# Molecular recognition of a bacterial restriction endonuclease by a minibinder

The target, a bacterial restriction endonuclease: MDKDLQTTLATILSQYQNSFINKVYVDENEDYDILMNVFSLTPDMKRENRQYWGRELGMCWQLIVTRICQYTCDNFQPALKIDNDEPCDLIVGQYAIDTKYRIGSGDSGTLKKFRYYGNLLSNRGYIPTLLILRNDNLPAAIQACISGRWNILTGTASLDFIQQISGFDIKFFLESNAGKYAVRSNT

The starting minibinder: MTMEELKAKMNELQQRLSNAMIKLDPDSKELYAARRQFFEDLAKAIEGFADGDPKIKKLYEMAQAFLETDDEDIDPDKLADLLMLAEAIVAQ

Here is the predicted structure of the unmutated complex.
Amino acid sequence: MDKDLQTTLATILSQYQNSFINKVYVDENEDYDILMNVFSLTPDMKRENRQYWGRELGMCWQLIVTRICQYTCDNFQPALKIDNDEPCDLIVGQYAIDTKYRIGSGDSGTLKKFRYYGNLLSNRGYIPTLLILRNDNLPAAIQACISGRWNILTGTASLDFIQQISGFDIKFFLESNAGKYAVRSNT
Amino acid sequence: MTMEELKAKMNELQQRLSNAMIKLDPDSKELYAARRQFFEDLAKAIEGFADGDPKIKKLYEMAQAFLETDDEDIDPDKLADLLMLAEAIVAQ
Repeated sequence: MDKDLQTTLATILSQYQNSFINKVYVDENEDYDILMNVFSLTPDMKRENRQYWGRELGMCWQLIVTRICQYTCDNFQPALKIDNDEPCDLIVGQYAIDTKYRIGSGDSGTLKKFRYYGNLLSNRGYIPTLLILRNDNLPAAIQACISGRWNILTGTASLDFIQQISGFDIKFFLESNAGKYAVRSNT
Repeated sequence: MTMEELKAKMNELQQRLSNAMIKLDPDSKELYAARRQFFEDLAKAIEGFADGDPKIKKLYEMAQAFLETDDEDIDPDKLADLLMLAEAIVAQ
């Protein structure tokens, strides 16, 4: 009797634990993302040094995407170099893919370069495709990408695209590894 | 309205525009309508602050100029300049 009741109460507690774990994503979803959850990286920790974490998460995102495509796509090619320019991170068939964690305010020269790269790739017959992990991107950078004819995919759309071209369920992989690579010891 | 409340409002408008620009086809009339609504809402929000801040006054004048321009004729580079200025004001 007591064991049956204890099991029932534990089930209730587990259901609410699962609900509370996900609540931040529904109400304040722009603070957390799937990659932060792998590392147990909180918004407070990210705010301590936004430039550092943004750069490192961006490199991590780029490496993950590149390795998935390299191992799974027969039509994979590494970064395209044209003269002194590297307009994208990788190619899969007709897709010229660049990866970003988040795009925000940049200087005018940086935005003009991104516009130039997209048009350069389009003129060579590629589909410039921008895979952005975050959803909270700023509109000046988005406008520059639109002017460069980039196909812009953010958040879940970027994950779905990777699965579409590679057959690898990156969303399930990252979700299954939530919390497994914590970057700070919590005591 | 305070400056902090203005910045929060401007950030809301920027995110709404970003979402529309990602979702809608370039040169669609739906995107043009979303941009025009952004210029209107931005100009209304910042109007009372323009006399006291040169950057906000410049932003207001740029928004009014776009409201007087046909949607198809708005220069994407000048639009980016307006958006960069708005983002810089919020970040201060």

All structures and effects described here are predictions from models, and none has been tested experimentally.

## The helices facing target Pro139 and Gln143

The first mutant changes binder proline 76 to aspartate in helix 4, where the proline only grazes target Gln143 and Ser147. Against the target, it is predicted to perform on par with the current lead, the starting design. Aspartate grazes the same residues, suggesting a peripheral position with room for a charge. Proline stays.

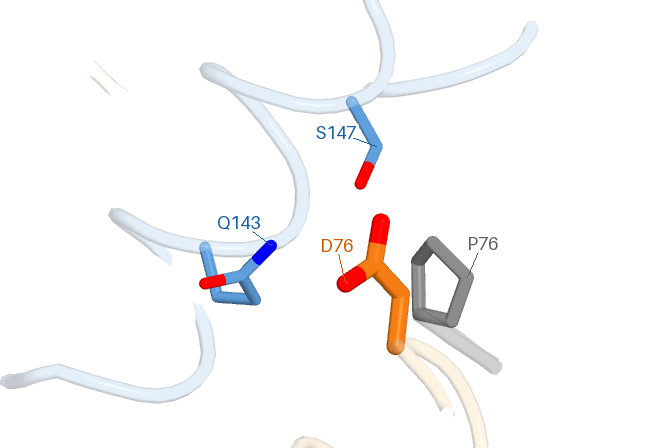
Proline 76 to aspartate beside target Gln143 and Ser147, with the old side chain gray, the new one orange and target residues blue. Only one of the repeated predictions is pictured each time, with dashes for its possible hydrogen bonds; some don't hold up in repeat predictions, and the text doesn't count them.

The next mutant combines leucine 17 to serine in helix 1 with leucine 79 to alanine in helix 4. These leucines rest against target Pro139 and Gln143, respectively. According to the structural model, the pair greatly weakens binding. No reliable pose emerges. Both substitutions remove nonpolar bulk, which may support the binder's fold as well as its interface.

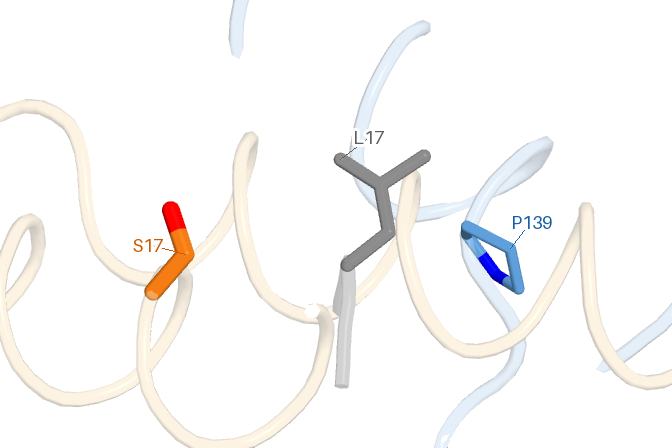
Leucine 17 to serine near target Pro139, with the mutant overlaid on the earlier pose.

Leucine 17 to phenylalanine comes with glutamate 87 to asparagine in helix 4. Leu17 meets target Pro139, while Glu87 lies against target Leu138, Pro139 and Ala140 and hydrogen-bonds to Ser105 and the Ala140 backbone. The computed comparison with the current lead comes out worse. Phe17 merely brushes Gln143, Asn87 keeps only Leu138, and binder Gln15 and Ser18 lose their bonds to the target's Asn137 backbone. Either substitution could be unsettling the fit.

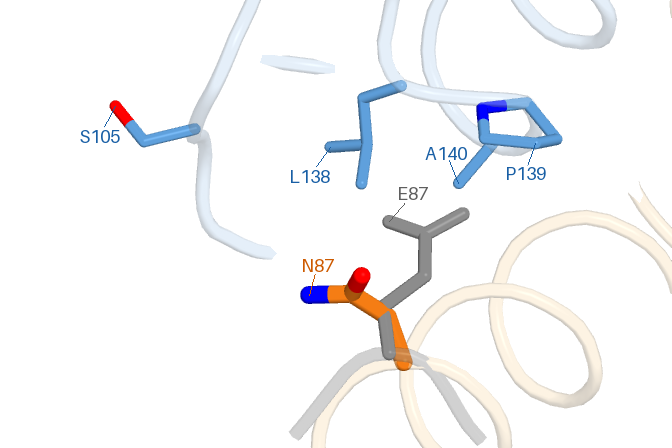
Glutamate 87 to asparagine among target Ser105, Leu138, Pro139 and Ala140.

Leucine 79 to valine alters the side chain lying against target Gln143. This mutant is predicted to perform worse than the current lead. Valine still reaches Gln143, but binder Gln15 leaves target Asp136 and Asn137, and binder Leu17 leaves Pro139. The shorter, β-branched residue may change how helices 1 and 4 sit together.

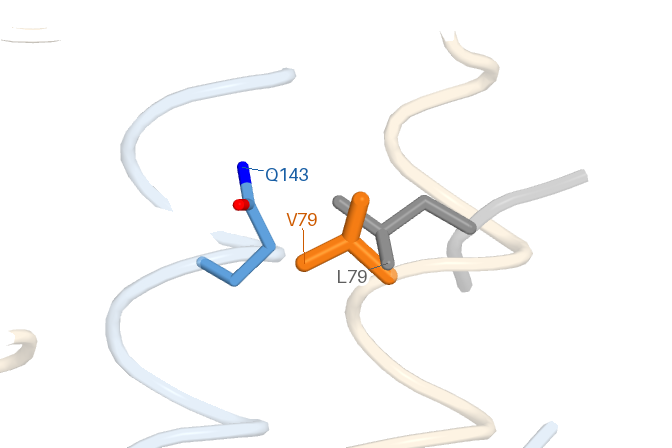
Leucine 79 to valine beside target Gln143.

Leucine 83 to glutamate falls in helix 4, where the leucine covers target Pro139 and Ala140. In the model, it sharply reduces binding. The mutant has no dependable placement, probably because burying a carboxylate against these nonpolar side chains costs hydration and returns little.

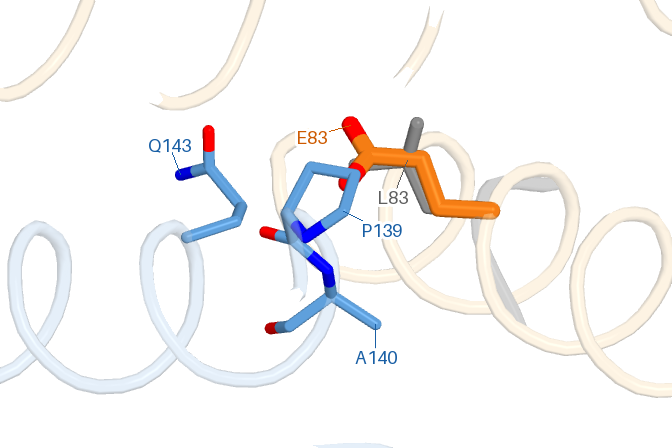
Leucine 83 to glutamate near target Pro139, Ala140 and Gln143, overlaid on the earlier pose.

Methionine 21 to leucine in helix 1 is paired with leucine 83 to isoleucine. Met21 contacts target Ile142, Gln143 and Ile146, next to Leu83 on Pro139 and Ala140. Set beside the current lead, the prediction is far worse. The model cannot place the binder with confidence. Both positions remain hydrophobic, so shape is the likely issue, though this mutant cannot show at which one.

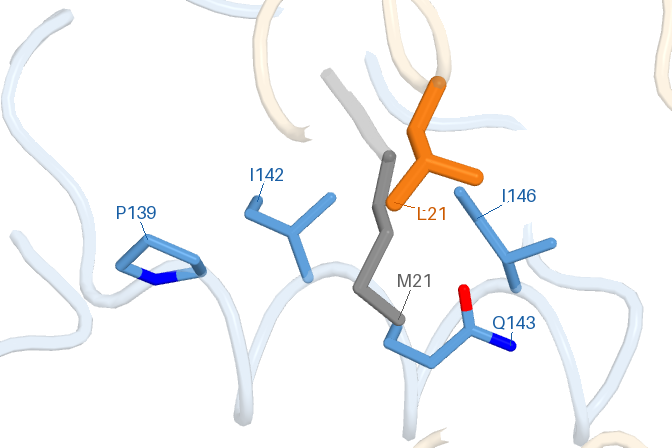
Methionine 21 to leucine among target Pro139, Ile142, Gln143 and Ile146.

## Contacts along target Asp136 to Ala140 and at Arg115

Glutamine 15 to glutamate in helix 1 accompanies glutamate 87 to aspartate. Gln15 touches target Asp136 and bonds to the Asn137 backbone, while Glu87 bonds to Ser105 and the Ala140 backbone. The mutant is expected to perform far worse than the current lead. Glu15 makes no lasting contact, and Asp87 retains only Leu138. Repulsion from Asp136 and the shorter reach of aspartate are both plausible causes.

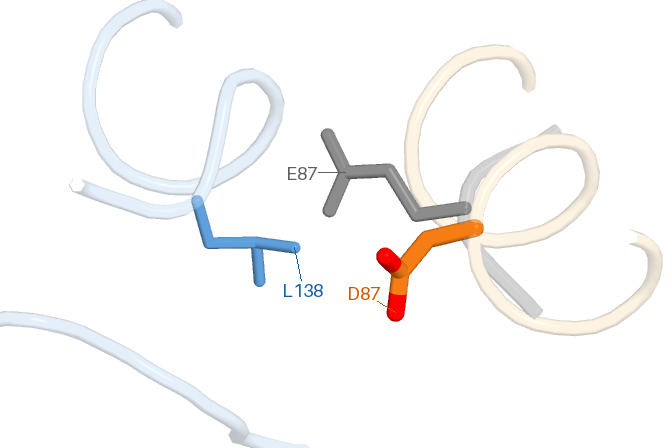
Glutamate 87 to aspartate beside target Leu138, with the old binder overlaid on the new pose.

Leucine 17 to methionine and glutamate 87 to lysine replace residues that both touch target Pro139. According to the model, binding falls steeply. No trustworthy pose remains. Methionine is a mild change, whereas lysine cannot accept the hydrogen bond that glutamate probably takes from the Ala140 backbone, although the two effects are not separated.

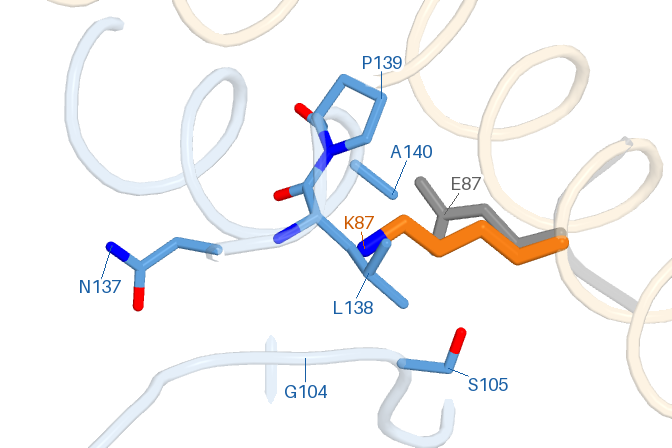
Glutamate 87 to lysine near target Gly104, Ser105 and Asn137 through Ala140, overlaid on the earlier pose.

Leucine 83 to tryptophan enlarges the residue over target Pro139 and Ala140. The computed result is far worse than for the current lead. The binder finds no convincing pose. The indole ring is presumably too bulky, so hydrophobicity alone does not seem to satisfy this site.

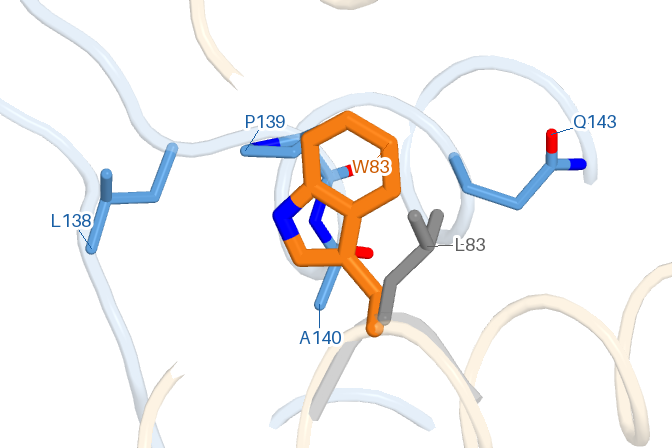
Leucine 83 to tryptophan near target Leu138, Pro139, Ala140 and Gln143, overlaid on the earlier pose.

Isoleucine 22 to valine in helix 1 is combined with leucine 83 to valine, trimming side chains that meet target Ile142 and the Pro139–Ala140 patch, respectively. Predicted performance is far below the current lead's. Again the placement is uncertain. Valine 83 shares isoleucine's β-branching and may fill leucine's space poorly, but the shortening at position 22 could also contribute.

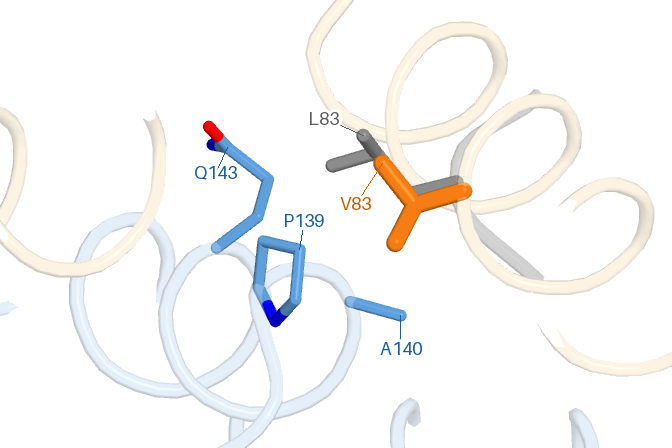
Leucine 83 to valine near target Pro139, Ala140 and Gln143, overlaid on the earlier pose.

Alanine 80 to arginine and glutamate 87 to alanine both lie in helix 4. Ala80 skims target Ala140 and Gln143, and Glu87 spans Ser105 and Leu138 through Ala140. The model indicates a large loss of binding. Arg80 reaches target Leu111 but brings its positive charge close to Arg115, while Ala87 only skims Ser105 and Leu138. Repulsion and lost hydrogen bonds may both matter.

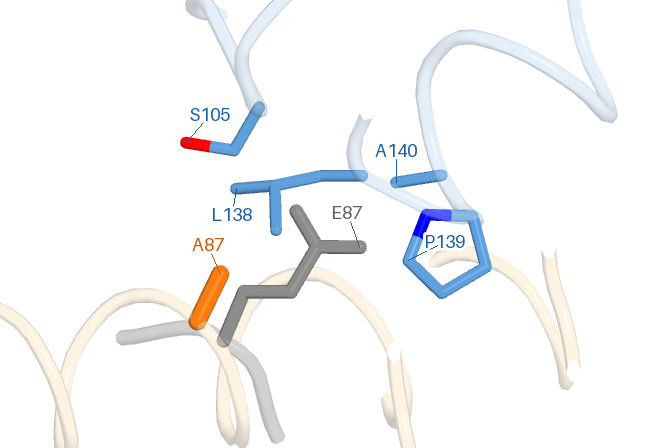
Glutamate 87 to alanine among target Ser105, Leu138, Pro139 and Ala140.

Glutamine 14 to methionine in helix 1 joins aspartate 77 to leucine in helix 4. Gln14 leans on target Pro139, and Asp77 forms a salt bridge with target Arg115. Relative to the current lead, the prediction is far worse. Both new residues touch the same partners, but the salt bridge is gone, and binder Gln15 and Leu17 lose contacts. Nonpolar packing probably compensates poorly for the charge pair, though Met14 may share responsibility.

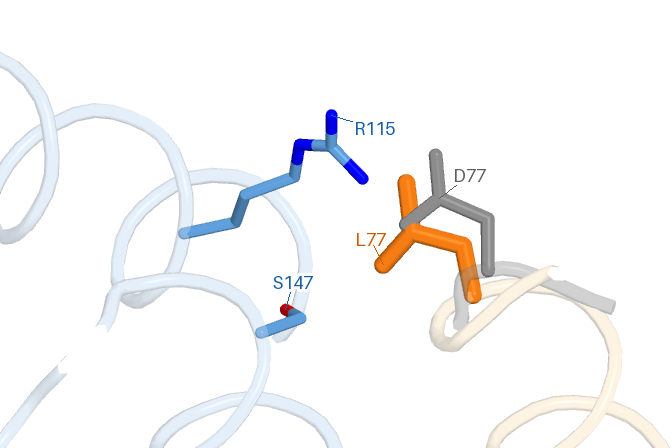
Aspartate 77 to leucine near target Arg115 and Ser147, with the old binder overlaid on the new pose.

Glutamate 87 to tyrosine, made alone, replaces the hydrogen-bond partner of target Ser105 and the Ala140 backbone. The mutant is predicted to perform worse than the current lead. The ring lies against target Asp27, Ser105 and Leu138 but makes neither bond, and binder Gln15 shifts its backbone bond from target Asn137 to Asn135. Like every other replacement at position 87, tyrosine shows no bond to Ala140, suggesting that glutamate's reach and carboxylate matter together.

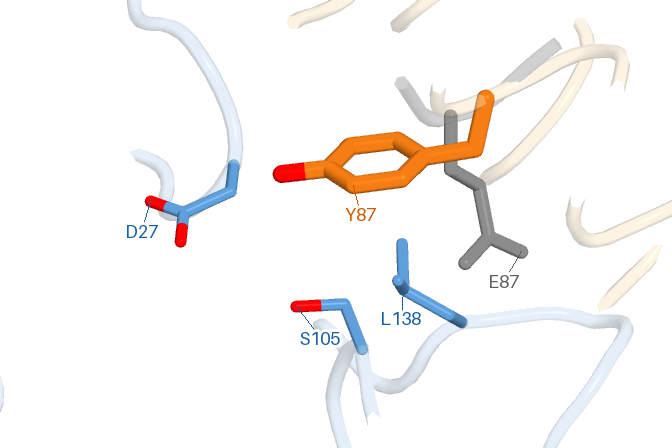
Glutamate 87 to tyrosine near target Asp27, Ser105 and Leu138, with the old binder overlaid on the new pose.

## The surface around target Ile146 and Gln143

Leucine 31 to phenylalanine falls in helix 2, where the leucine has no persistent target contact. According to the structural model, it increases binding, and the mutant becomes the current lead. Phe31 reaches target Ile146, and binder Ile22 now also meets Ile152, so the ring probably extends the hydrophobic interface. Glu87 loses its bond to Ser105, which therefore appears dispensable.

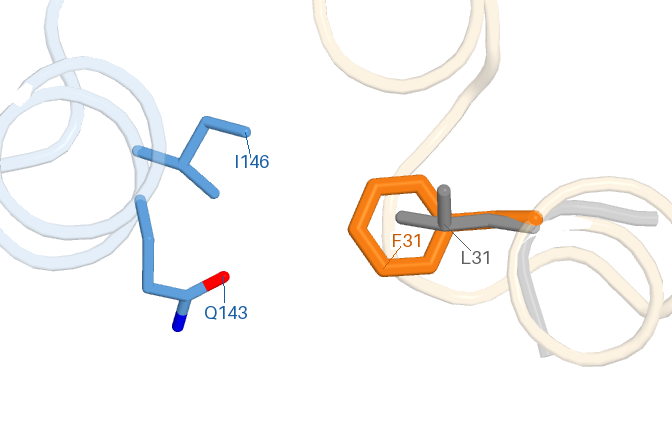
Leucine 31 to phenylalanine beside target Gln143 and Ile146.

Methionine 21 to leucine returns, now with leucine 82 to phenylalanine in helix 4. In the current lead, Met21 touches target Pro139, Ile142, Gln143 and Ile146, while Leu82 has no stable contact. The computed comparison favors the mutant, and both substitutions are carried forward. Leu21 keeps all those partners except Pro139, and Phe82 stays off the target, so the contacts do not explain the gain. Leucine's acceptability here does cast suspicion on Ile83 in the earlier pairing, although the background differs.

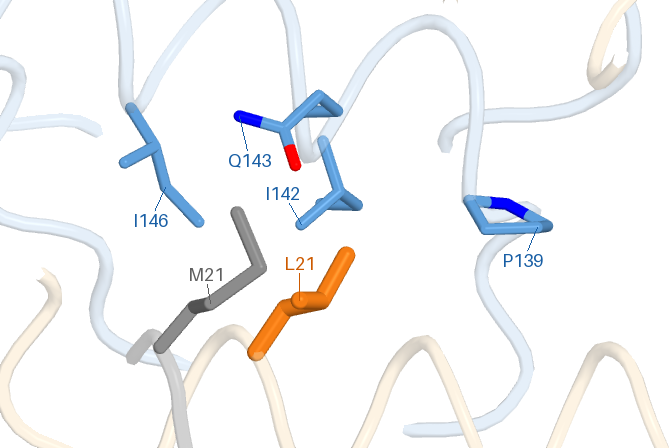
Methionine 21 to leucine among target Pro139, Ile142, Gln143 and Ile146.

Proline 26 to lysine, in a binder loop, is combined with phenylalanine 31 to isoleucine. Both original rings rest on target Ile146. The mutant is expected to perform far worse than the current lead. Neither replacement holds a contact, and binder Asn11 and Ala91 lose their bonds to target Val26 and Lys23. Uncovering Ile146 may loosen the wider interface.

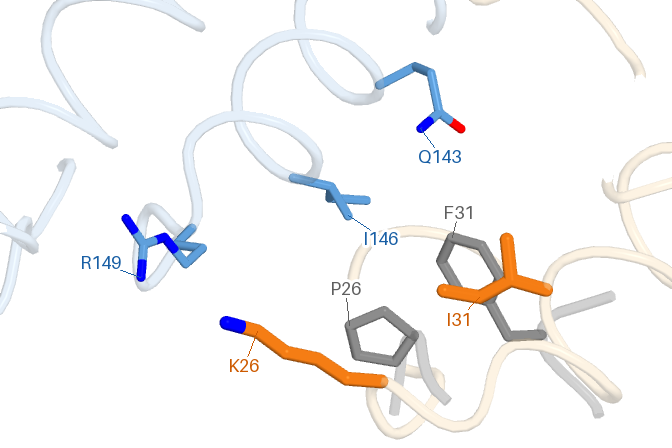
Proline 26 to lysine and phenylalanine 31 to isoleucine near target Gln143, Ile146 and Arg149.

Asparagine 11 to lysine in helix 1 is tried with proline 26 to lysine. Asn11 touches target Val26 and Asp27 and bonds to the Val26 backbone, while binder Pro26 meets Ile146. Modelled binding drops markedly. The binder shifts: Lys11 loses contact, Lys26 lies against target Ile146, Ser147 and Arg149, and helix 4 gains contacts as Gln15 and Leu17 lose theirs. Losing either the asparagine's bond or the proline's rigidity could explain the movement.

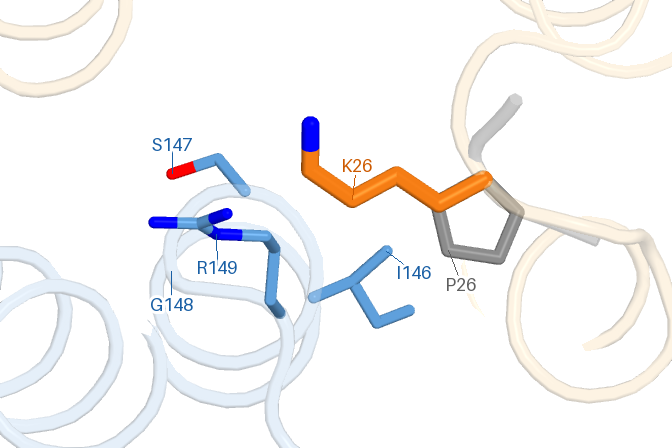
Proline 26 to lysine near target Ile146 through Arg149, with the old binder overlaid on the new pose.

Leucine 83 to glutamine replaces a residue that now contacts target Pro139, Ala140 and Gln143. Compared with the current lead, the predicted outcome is far worse. No credible pose is found. Glutamine is neutral and close to leucine in size, so the site apparently needs nonpolar character as well as a matching shape.

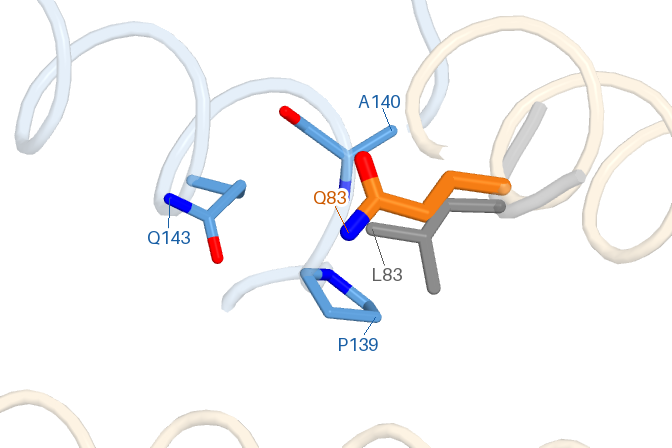
Leucine 83 to glutamine near target Pro139, Ala140 and Gln143, overlaid on the earlier pose.

## The interface as a whole

The best design carries methionine 21 to leucine, leucine 31 to phenylalanine and leucine 82 to phenylalanine. It is predicted to bind far better than the starting design, with a confidently modelled interface.

Its sequence: MTMEELKAKMNELQQRLSNALIKLDPDSKEFYAARRQFFEDLAKAIEGFADGDPKIKKLYEMAQAFLETDDEDIDPDKLADFLMLAEAIVAQ

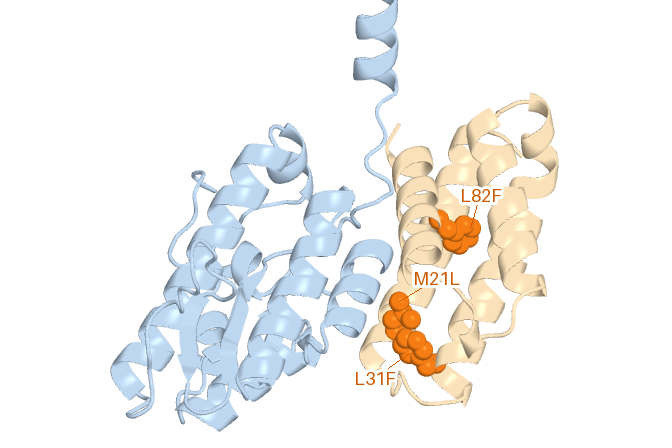
The final complex, with the target pale blue, the binder pale orange and side chains that differ from the start as orange spheres.

The predictions favor closely fitted nonpolar cover over the target helix from Pro139 to Ile146. Binder position 83 appears especially demanding, since every mutant lacking its leucine loses a reliable pose. Leu17 and Leu79 flank it, while Leu21, Ile22, Pro26 and Phe31 extend the cover across target Ile142, Ile146 and Ile152. Leu21 and Phe82 are supported only as a pair.

Around this patch, the predictions favor polar side chains that reach the target's backbone: Glu87 at Ala140, Gln15 and Ser18 at Asn137, and Asn11 at Val26. Binder Asp77 supplies a negative charge for target Arg115, and binder Arg35 hydrogen-bonds to Gln143. The models argue against polar, oversized or β-branched residues at position 83, valine at 79 and replacement of Glu87. On the weaker evidence of paired substitutions, they also discourage lysine at 26 and like charges beside target Arg115 or Asp136.